# Minibinder design against glutamyl-tRNA(Gln) amidotransferase subunit E

The target was glutamyl-tRNA(Gln) amidotransferase subunit E from a Bacillota bacterium, possibly a single domain of it.

Target sequence: MTLKERFVFDMKTAMKVQDKSGLAVIRMVRAAILQIEKDQLRELSDEDVLQVLMKEVKQRRDVIEEVGNLRPEYAASLAEEITILMKYLPQQLTEQEIREIVFQAVEQTGATGTKDTGKVMSCIMPLVKGKADGKIVSQMVKEVLLSL

Starting 94-residue minibinder: GEEEEEEKEALKEALKQLKNYLKELLEAAEEAAEEGDEEEAIKAAYVMNEIGFYIDIIDDALEDGEEEDWSPEDYLFFLEVIIEEVAQIEENLQ

Computed backbone of the complex, before any changes:
């Protein structure tokens, strides 16, 4: 079952059970996919749809970080939308898994301190992109480099 | 009661009318695809597929509503969602 087929199925389910929040997210994603397909004159693959989903999650995380303390109810609604979107994404890395990736990158790059943060980040970004919050990853890199 | 049953029948009729309108939009999209270039035909095809999806949703709702004895509020929920999507379909056909 493709991701596009899952959205069709899940939209029908959300309508039947009247899951308003799930339905709103599914409708937004389906609209984004349709717009891209019309603009590019092609069908989106599952890989393309995953990129759409990751973009929507990142946008919401960025807003939460910017205004979360000032608008806690709005931040909570965005967090709920992220939870719904995450159902369609691959399993996310735990902090322990991120730490292990970082340790391996420090060894591979020869990093010795925080001056090497960029080098370590460049090494690990392909492994963690889409599977972890970039700010959690960068914080972990700095923490590991400080502990050396 | 009789008033609730009359309300259900009115909402079911509204869904049937919306389905008929979607069929009209489908025909308009088919004509646009035939009159347009290849790019316009491909764009129309994506919209036609979306129209077909909502026709199926209406058919499923009318069938499920009968089998599960839906309330007027259940029918109204479906009607409201599909009205919003039809507005989007109309914009996409332009």
């Amino acid at each position: 079952m493709t991701l596009k087929e899952r959205f069709v199925f899940d939209m029908k389910t959300a309508m039947k059970v009247q899951d308003k929040s799930g339905l709103a997210v599914i409708r937004m994603v389906r609209a984004a996919i349709l717009q891209i397909e019309k603009d590019q004159l092609r069908e989106l693959s599952d890989e393309d749809v995953l990129q759409v989903l990751m973009k929507e999650v990142k946008q919401r995380r960025d807003v939460i970080e910017e205004v979360g303390n000032l608008r806690p109810e709005y931040a909570a609604s965005l967090a709920e939308e992220i939870t719904i979107l995450m159902k369609y994404l691959p399993q996310q890395l735990t902090e322990q898994e991120i730490r292990e990736i970082v340790f391996q990158a420090v060894e591979q790059t020869g990093a010795t301190g925080t001056k090497d943060t960029g080098k370590v980040m460049s090494c690990i970004m392909p492994l963690v992109k889409g599977k972890a919050d970039g700010k959690i990853v960068s914080q972990m890199v700095k923490e590991v480099l400080l502990s050396l | 009661g009789e008033e609730e049953e009359e309300e259900k029948e009115a909402l079911k009729e509204a869904l049937k009318q919306l389905k008929n309108y979607l069929k009209e939009l489908l025909e308009a999209a088919e004509e646009a695809a035939e009159e347009g270039d290849e790019e316009e035909a491909i764009k129309a095809a994506y919209v036609m597929n979306e129209i077909g999806f909502y026709i199926d949703i209406i058919d499923d709702a009318l069938e499920d509503g009968e089998e599960e004895d839906w309330s007027p509020e259940d029918y109204l929920f479906f009607l409201e969602v599909i009205i919003e999507e039809v507005a989007q379909i109309e914009e996409n056909l332009q």

The site was mostly helical. It combined the target's hydrophobic V8, M11, M15, L23 and L34 with the basic K12, K16, K20, R27, R30 and K38, the acidic E37, and the loop residues Q18 and L41. The binder faced it with helices 2 and 3.

All structures and effects on binding described here were computed, and none was tested experimentally. Each round modified the parent sequence, meaning the best design up to that point.

## Round 1: E39L/F53Y/F77T/F78N

Binder E39 rested against target L41, and F53 against target V8, M11, K12 and R30. Binder F77 covered target M15, Q18, K20 and L23, while F78 met target M15 and K16.

The mutant was expected to bind far less avidly than the parent sequence, and no reliable complex emerged. Placing small polar residues around target M15 may have cost hydrophobic burial, but the four effects could not be separated.

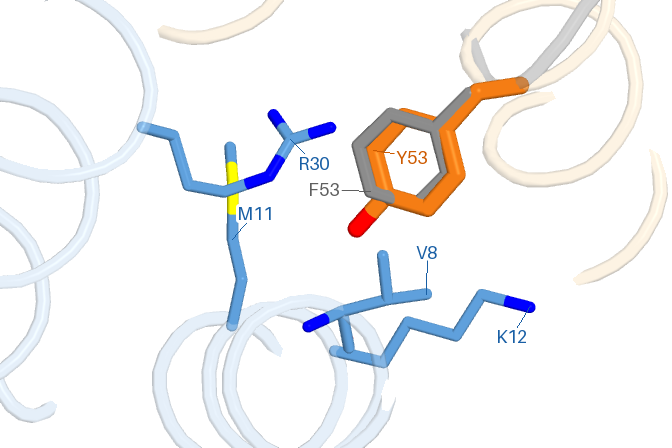
F53Y laid onto the parent pose near target V8, M11, K12 and R30, with the old side chain gray, the new one orange and target residues blue. Each close-up shows one of several predicted models, with close polar atoms joined by dashes; the description keeps to bonds found in a majority of the models.

## Round 2: N92Q

Binder N92, in helix 3, formed a hydrogen bond with target K38. Replacing it with glutamine was predicted to weaken binding. Q92 only grazed the lysine, suggesting that the extra methylene carried the amide out of hydrogen-bonding position.

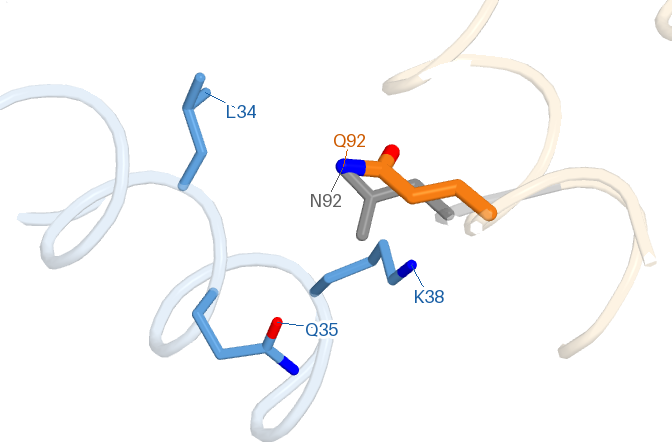
N92Q beside target L34, Q35 and K38.

## Round 3: E39K/F53Y/D74E/E84L

Binder E39 and F53 had the contacts described in round 1. In helix 3, D74 hydrogen-bonded to target Q18, and E84 formed a salt bridge with target R27.

The predicted change in binding was a large decrease. K39 still met target L41, but Y53 retained only target V8, and E74 scarcely reached target Q18. L84 lay against target R27 without being able to pair with its charge. Any of these losses could have contributed.

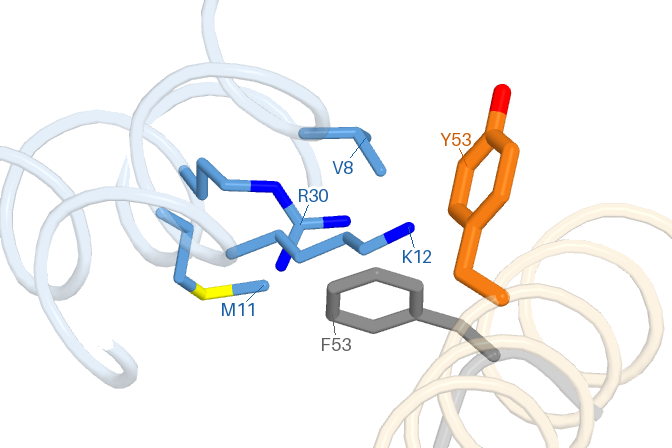
F53Y with target V8, M11, K12 and R30.

## Round 4: I42V

Binder I42, in helix 2, packed against target L41. With valine there, binding would probably be compromised. V42 kept the contact, and binder Y46 gained one with target K38, so the contacts did not explain the decline. A side chain one carbon smaller may have buried the leucine less well.

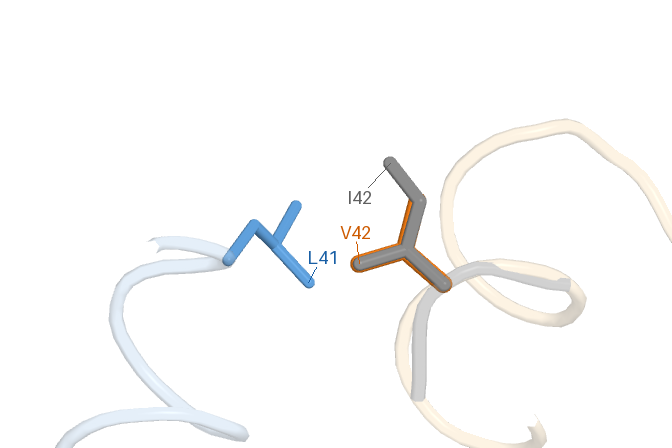
I42V next to target L41.

## Round 5: F53K/Y54R/D64N/E85I

Binder F53 lay in the patch around target V8, with Y54 against target M11. Binder D64 and E85 formed salt bridges with target K16 and R27, respectively.

The modelled variant appeared to be a much weaker binder, with no dependable placement on the target. Adding two positive charges and removing two negative ones plausibly suited this basic surface poorly.

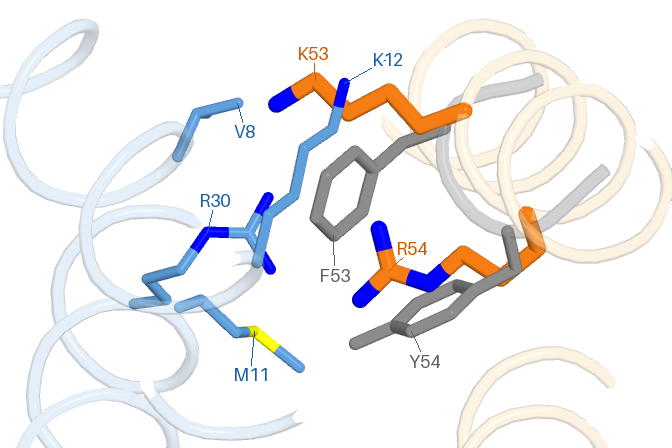
F53K/Y54R superimposed on the parent pose near target V8, M11, K12 and R30.

## Round 6: I42V/K43E/E50D/N92Q

Binder I42 and K43 both touched target L41. Binder E50 paired with target R30, and N92 hydrogen-bonded to target K38.

This mutant was expected to bind much less tightly, and its position on the target was uncertain. I42V and N92Q had each been unfavorable alone. The shorter acid at position 50 might also have struggled to reach target R30.

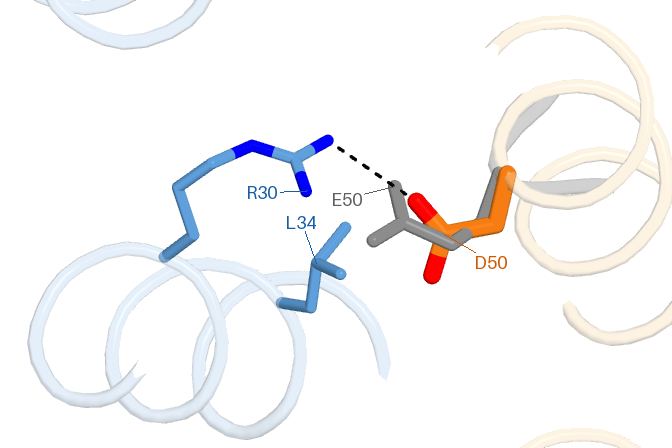
E50D with target R30 and L34.

## Round 7: E39D

Binder E39, in helix 2, lay against target L41. Shortening it to aspartate was predicted to leave binding essentially unchanged, so the substitution was not kept. D39 preserved the charge and still touched the leucine, suggesting that exact length mattered little here.

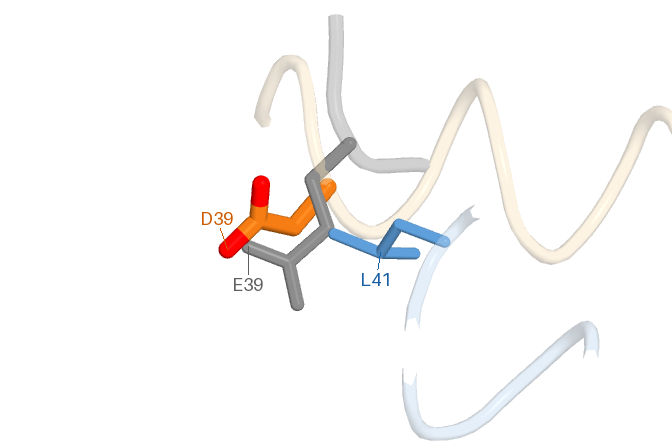
E39D beside target L41.

## Round 8: E39A/E50R/F53Q/E68R

Binder E39 touched target L41, and F53 occupied the patch around target V8. Binder E50 and E68 made salt bridges with target R30 and K16, respectively.

Predicted binding fell steeply, and no convincing complex was obtained. Two acids facing basic target residues had become arginines, with no new acid nearby to compensate. Repulsion was a plausible cause, as was lost packing at position 53.

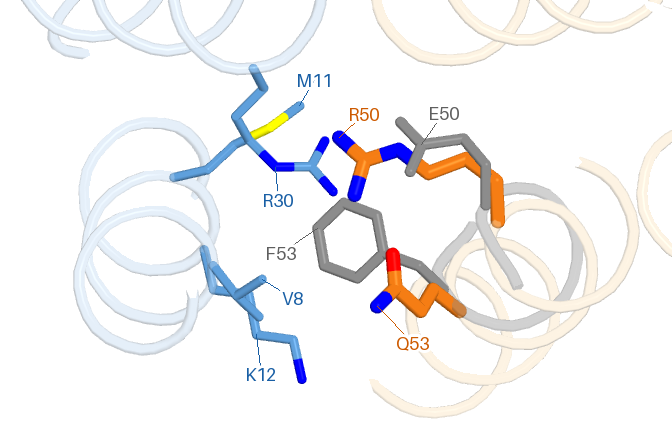
F53Q/E50R overlaid on the parent pose near target V8, M11, K12 and R30.

## Round 9: F77I

Binder F77, in helix 3, spanned target M15, Q18, K20 and L23. With isoleucine in its place, binding would probably be severely impaired. The variant had no reliable binding arrangement. Hydrophobicity alone was apparently insufficient, perhaps because isoleucine branches close to the backbone and fitted this surface poorly.

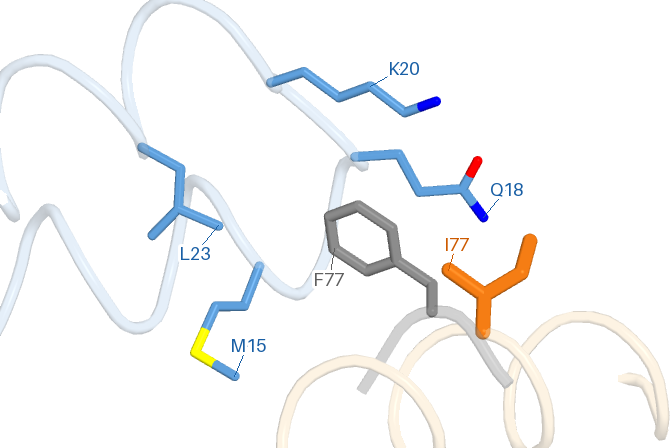
F77I with target M15, Q18, K20 and L23.

## Round 10: E68R

Binder E68 formed a salt bridge with target K16. In the model, the arginine variant seemed a weaker binder. R68 made no lasting contact with the target, and binder D64 also lost its bridge to that lysine. The charge reversal likely disrupted an acidic cluster that held it.

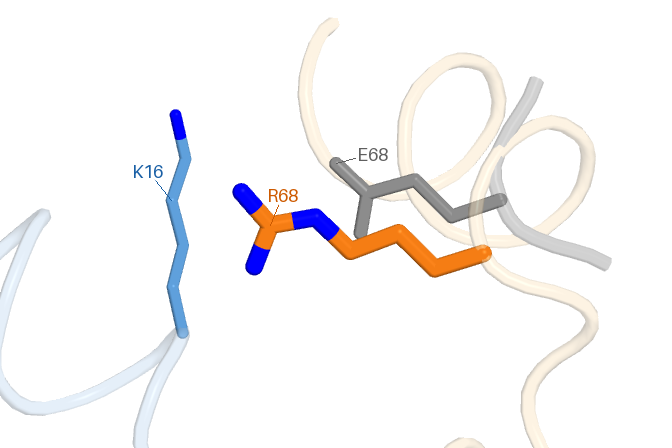
E68R near target K16.

## Round 11: F53S

Binder F53, in helix 2, contacted target V8, M11, K12 and R30. The serine mutant was expected to bind far less avidly. S53 only brushed target V8, and a new contact between binder I82 and target M15 did not compensate. Serine was probably too small either to cover the patch or to reach a charged partner.

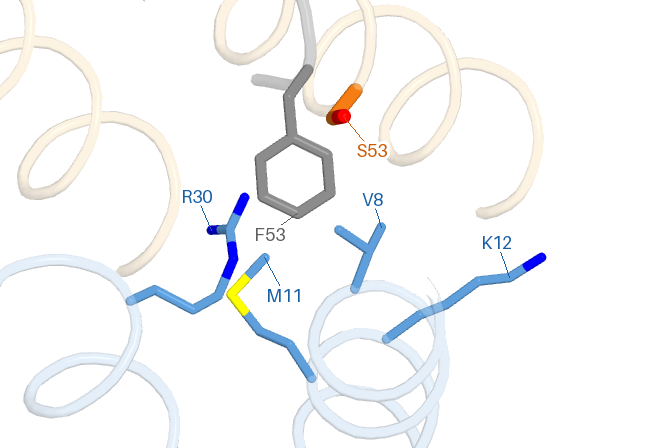
F53S with target V8, M11, K12 and R30.

## Round 12: Y46H

Binder Y46, in helix 2, lay against target E37 and E43 and hydrogen-bonded to the backbone of target R42 and E43. Histidine was predicted to weaken binding greatly, leaving no trustworthy model of the complex. Its smaller, polar ring may have offered neither tyrosine's reach nor an adequate nonpolar surface.

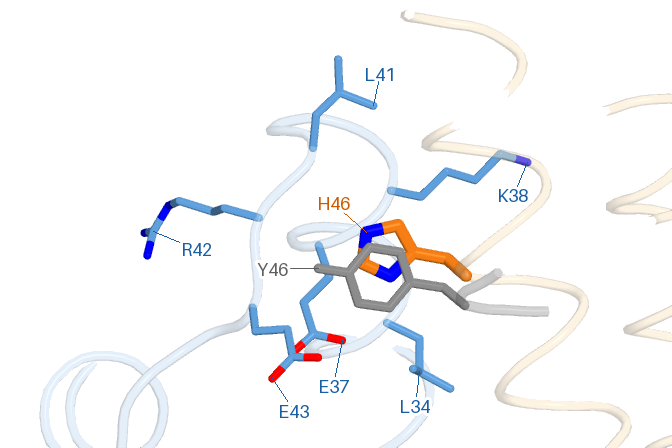
Y46H amid target L34, E37, K38, L41, R42 and E43.

## Round 13: E39M/K43H/Y46R/F78K

Binder E39 and K43 touched target L41, and Y46 reached the backbone of the same loop. Binder F78 rested on target M15 and K16.

The computed effect was a large drop in binding, with no well-defined placement. Two aromatic residues had become cations, one beside target K16. Lost packing and repulsion were both plausible, though neither was isolated.

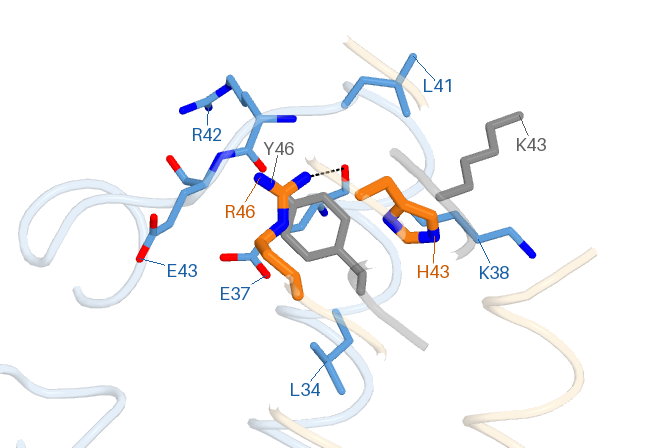
Y46R/K43H near target E37, K38, L41, R42 and E43.

## Round 14: F53I

Binder F53 sat against target V8, M11, K12 and R30. With isoleucine there, binding would probably be improved, and this variant became the parent sequence.

I53 touched only target V8, while binder Y46 gained contact with target L34. The narrower contacts at position 53 did not explain the gain. A compact hydrophobic side chain may have let helix 2 settle better while supplying bulk that serine lacked.

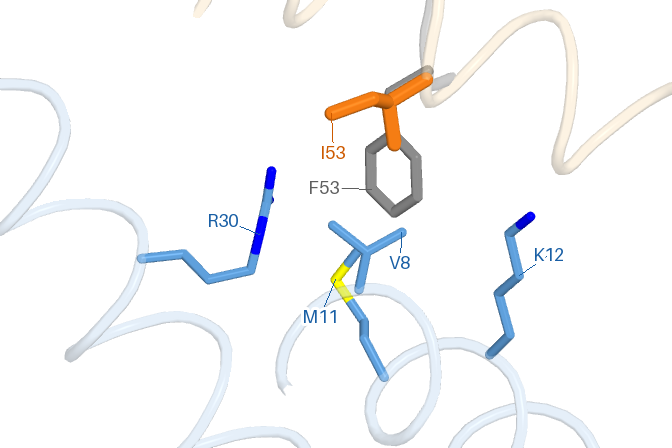
F53I with target V8, M11, K12 and R30.

## Round 15: K43R/Y46A/I57L/F77S

In the new parent, binder K43 touched target K38 and L41. Binder Y46 met target L34, E37 and K38 and retained its backbone hydrogen bonds. Binder I57 contacted target K12 and M15, and F77 covered target M15, Q18, K20 and L23.

The modelled variant looked much weaker as a binder. A46 and S77 made only glancing contacts, while R43 kept just target L41 and L57 just target K12. Binder D64 and F78 lost target K16, and binder V81 lost target R27. Shrinking two large side chains probably left both helices poorly supported.

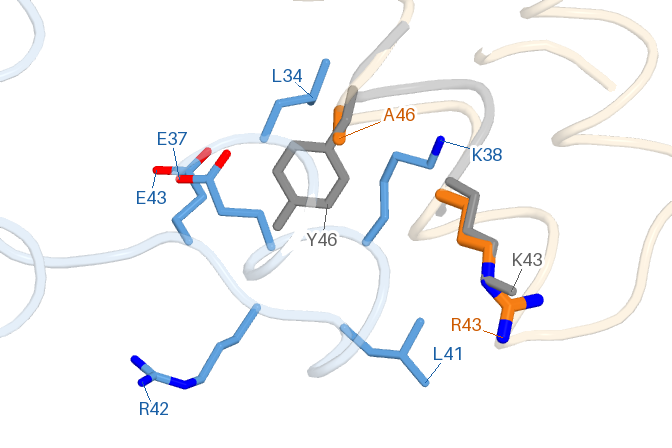
Y46A/K43R near target L34, E37, K38 and L41.

## Round 16: E39K/E50R/I53E/D74Q

Binder E39 touched target L41, and E50 paired with target R30 while resting on target L34. Binder I53 met target V8, and D74 hydrogen-bonded to target Q18.

The mutant was expected to bind about as well as the parent sequence, which was retained. E53 took over the salt bridge to target R30. R50 lay against target R30 and L34 and hydrogen-bonded to the former's backbone, despite the like charges. K39 kept target L41, while Q74 only skimmed target K16 and Q18.

Elsewhere, binder Y46 traded target L34 for L41 and R42, and binder V47 gained target K38. Binder I57 lost target M15, and binder F78 lost target K16. The relocated acid may have offset the charge reversal, a compensation unavailable in round 8.

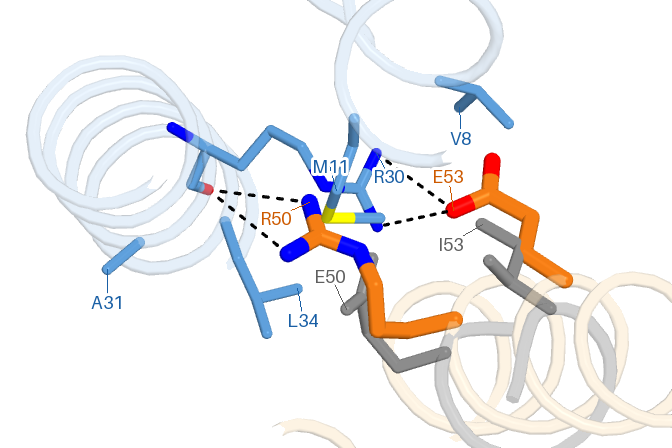
E50R/I53E with target V8, M11, R30 and L34.

## Round 17: Y46I/E73S/D74Q/F77L

Binder Y46 contacted target L34, E37 and K38 and the backbone of target R42 and E43. Binder E73 had no stable partner on the target, D74 hydrogen-bonded to target Q18, and F77 spanned target M15, Q18, K20 and L23.

Together, the substitutions were predicted to strengthen binding, and all four were kept. I46 lay against target E37 and K38 without the tyrosine's hydrogen bonds, and L77 retained target M15, Q18 and L23. The S73 backbone hydrogen-bonded to target Q18, and Q74 to the backbone of target K16. Binder W70 gained target K16, while binder I57, V81 and E85 lost packing against target M15, L23 and R27, respectively.

The new hydrogen bonds may have secured the start of helix 3, and leucine, branching farther out than isoleucine, may have fitted position 77. No single substitution could be credited.

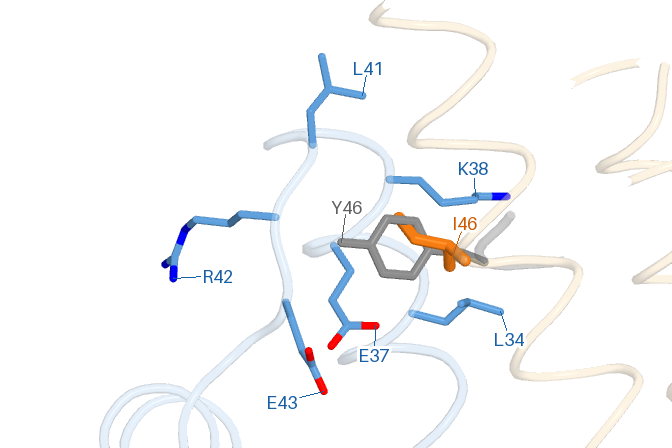
Y46I near target L34, E37, K38 and L41.

## The final design and what the target favored

The best design carried Y46I/F53I/E73S/D74Q/F77L. It was predicted to bind better than the starting sequence, through a confidently modelled interface.

Final sequence: GEEEEEEKEALKEALKQLKNYLKELLEAAEEAAEEGDEEEAIKAAIVMNEIGIYIDIIDDALEDGEEEDWSPSQYLLFLEVIIEEVAQIEENLQ

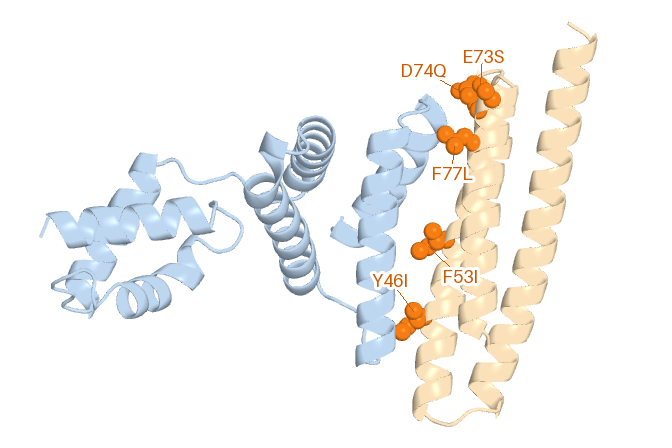
The final complex, with the target pale blue, the binder pale orange and side chains that differ from the start as orange spheres.

The predictions favored a hydrophobic center of suitable shape. Binder I53 and Y54 met target V8 and M11, while L77, F78 and V81 gathered around target M15. Position 53 preferred isoleucine to phenylalanine and accepted glutamate in a combination that included R50. Position 77 accommodated phenylalanine or, alongside other changes, leucine. Position 46 likewise accommodated tyrosine or, in combination, isoleucine.

Around that center, the models favored acids facing the target's basic residues. Binder E50 paired with target R30, D60 with target K12, E68 with target K16, and E84 and E85 with target R27. At the edges, isoleucine was preferred at binder position 42 against target L41, and asparagine at position 92 against target K38. Binder S73 and Q74 supplied hydrogen bonds to target Q18 and K16, while position 39 took either acid.

The predictions argued against serine at binder position 53, histidine at 46, isoleucine at 77, and uncompensated positive charge opposite the target's lysines and arginines.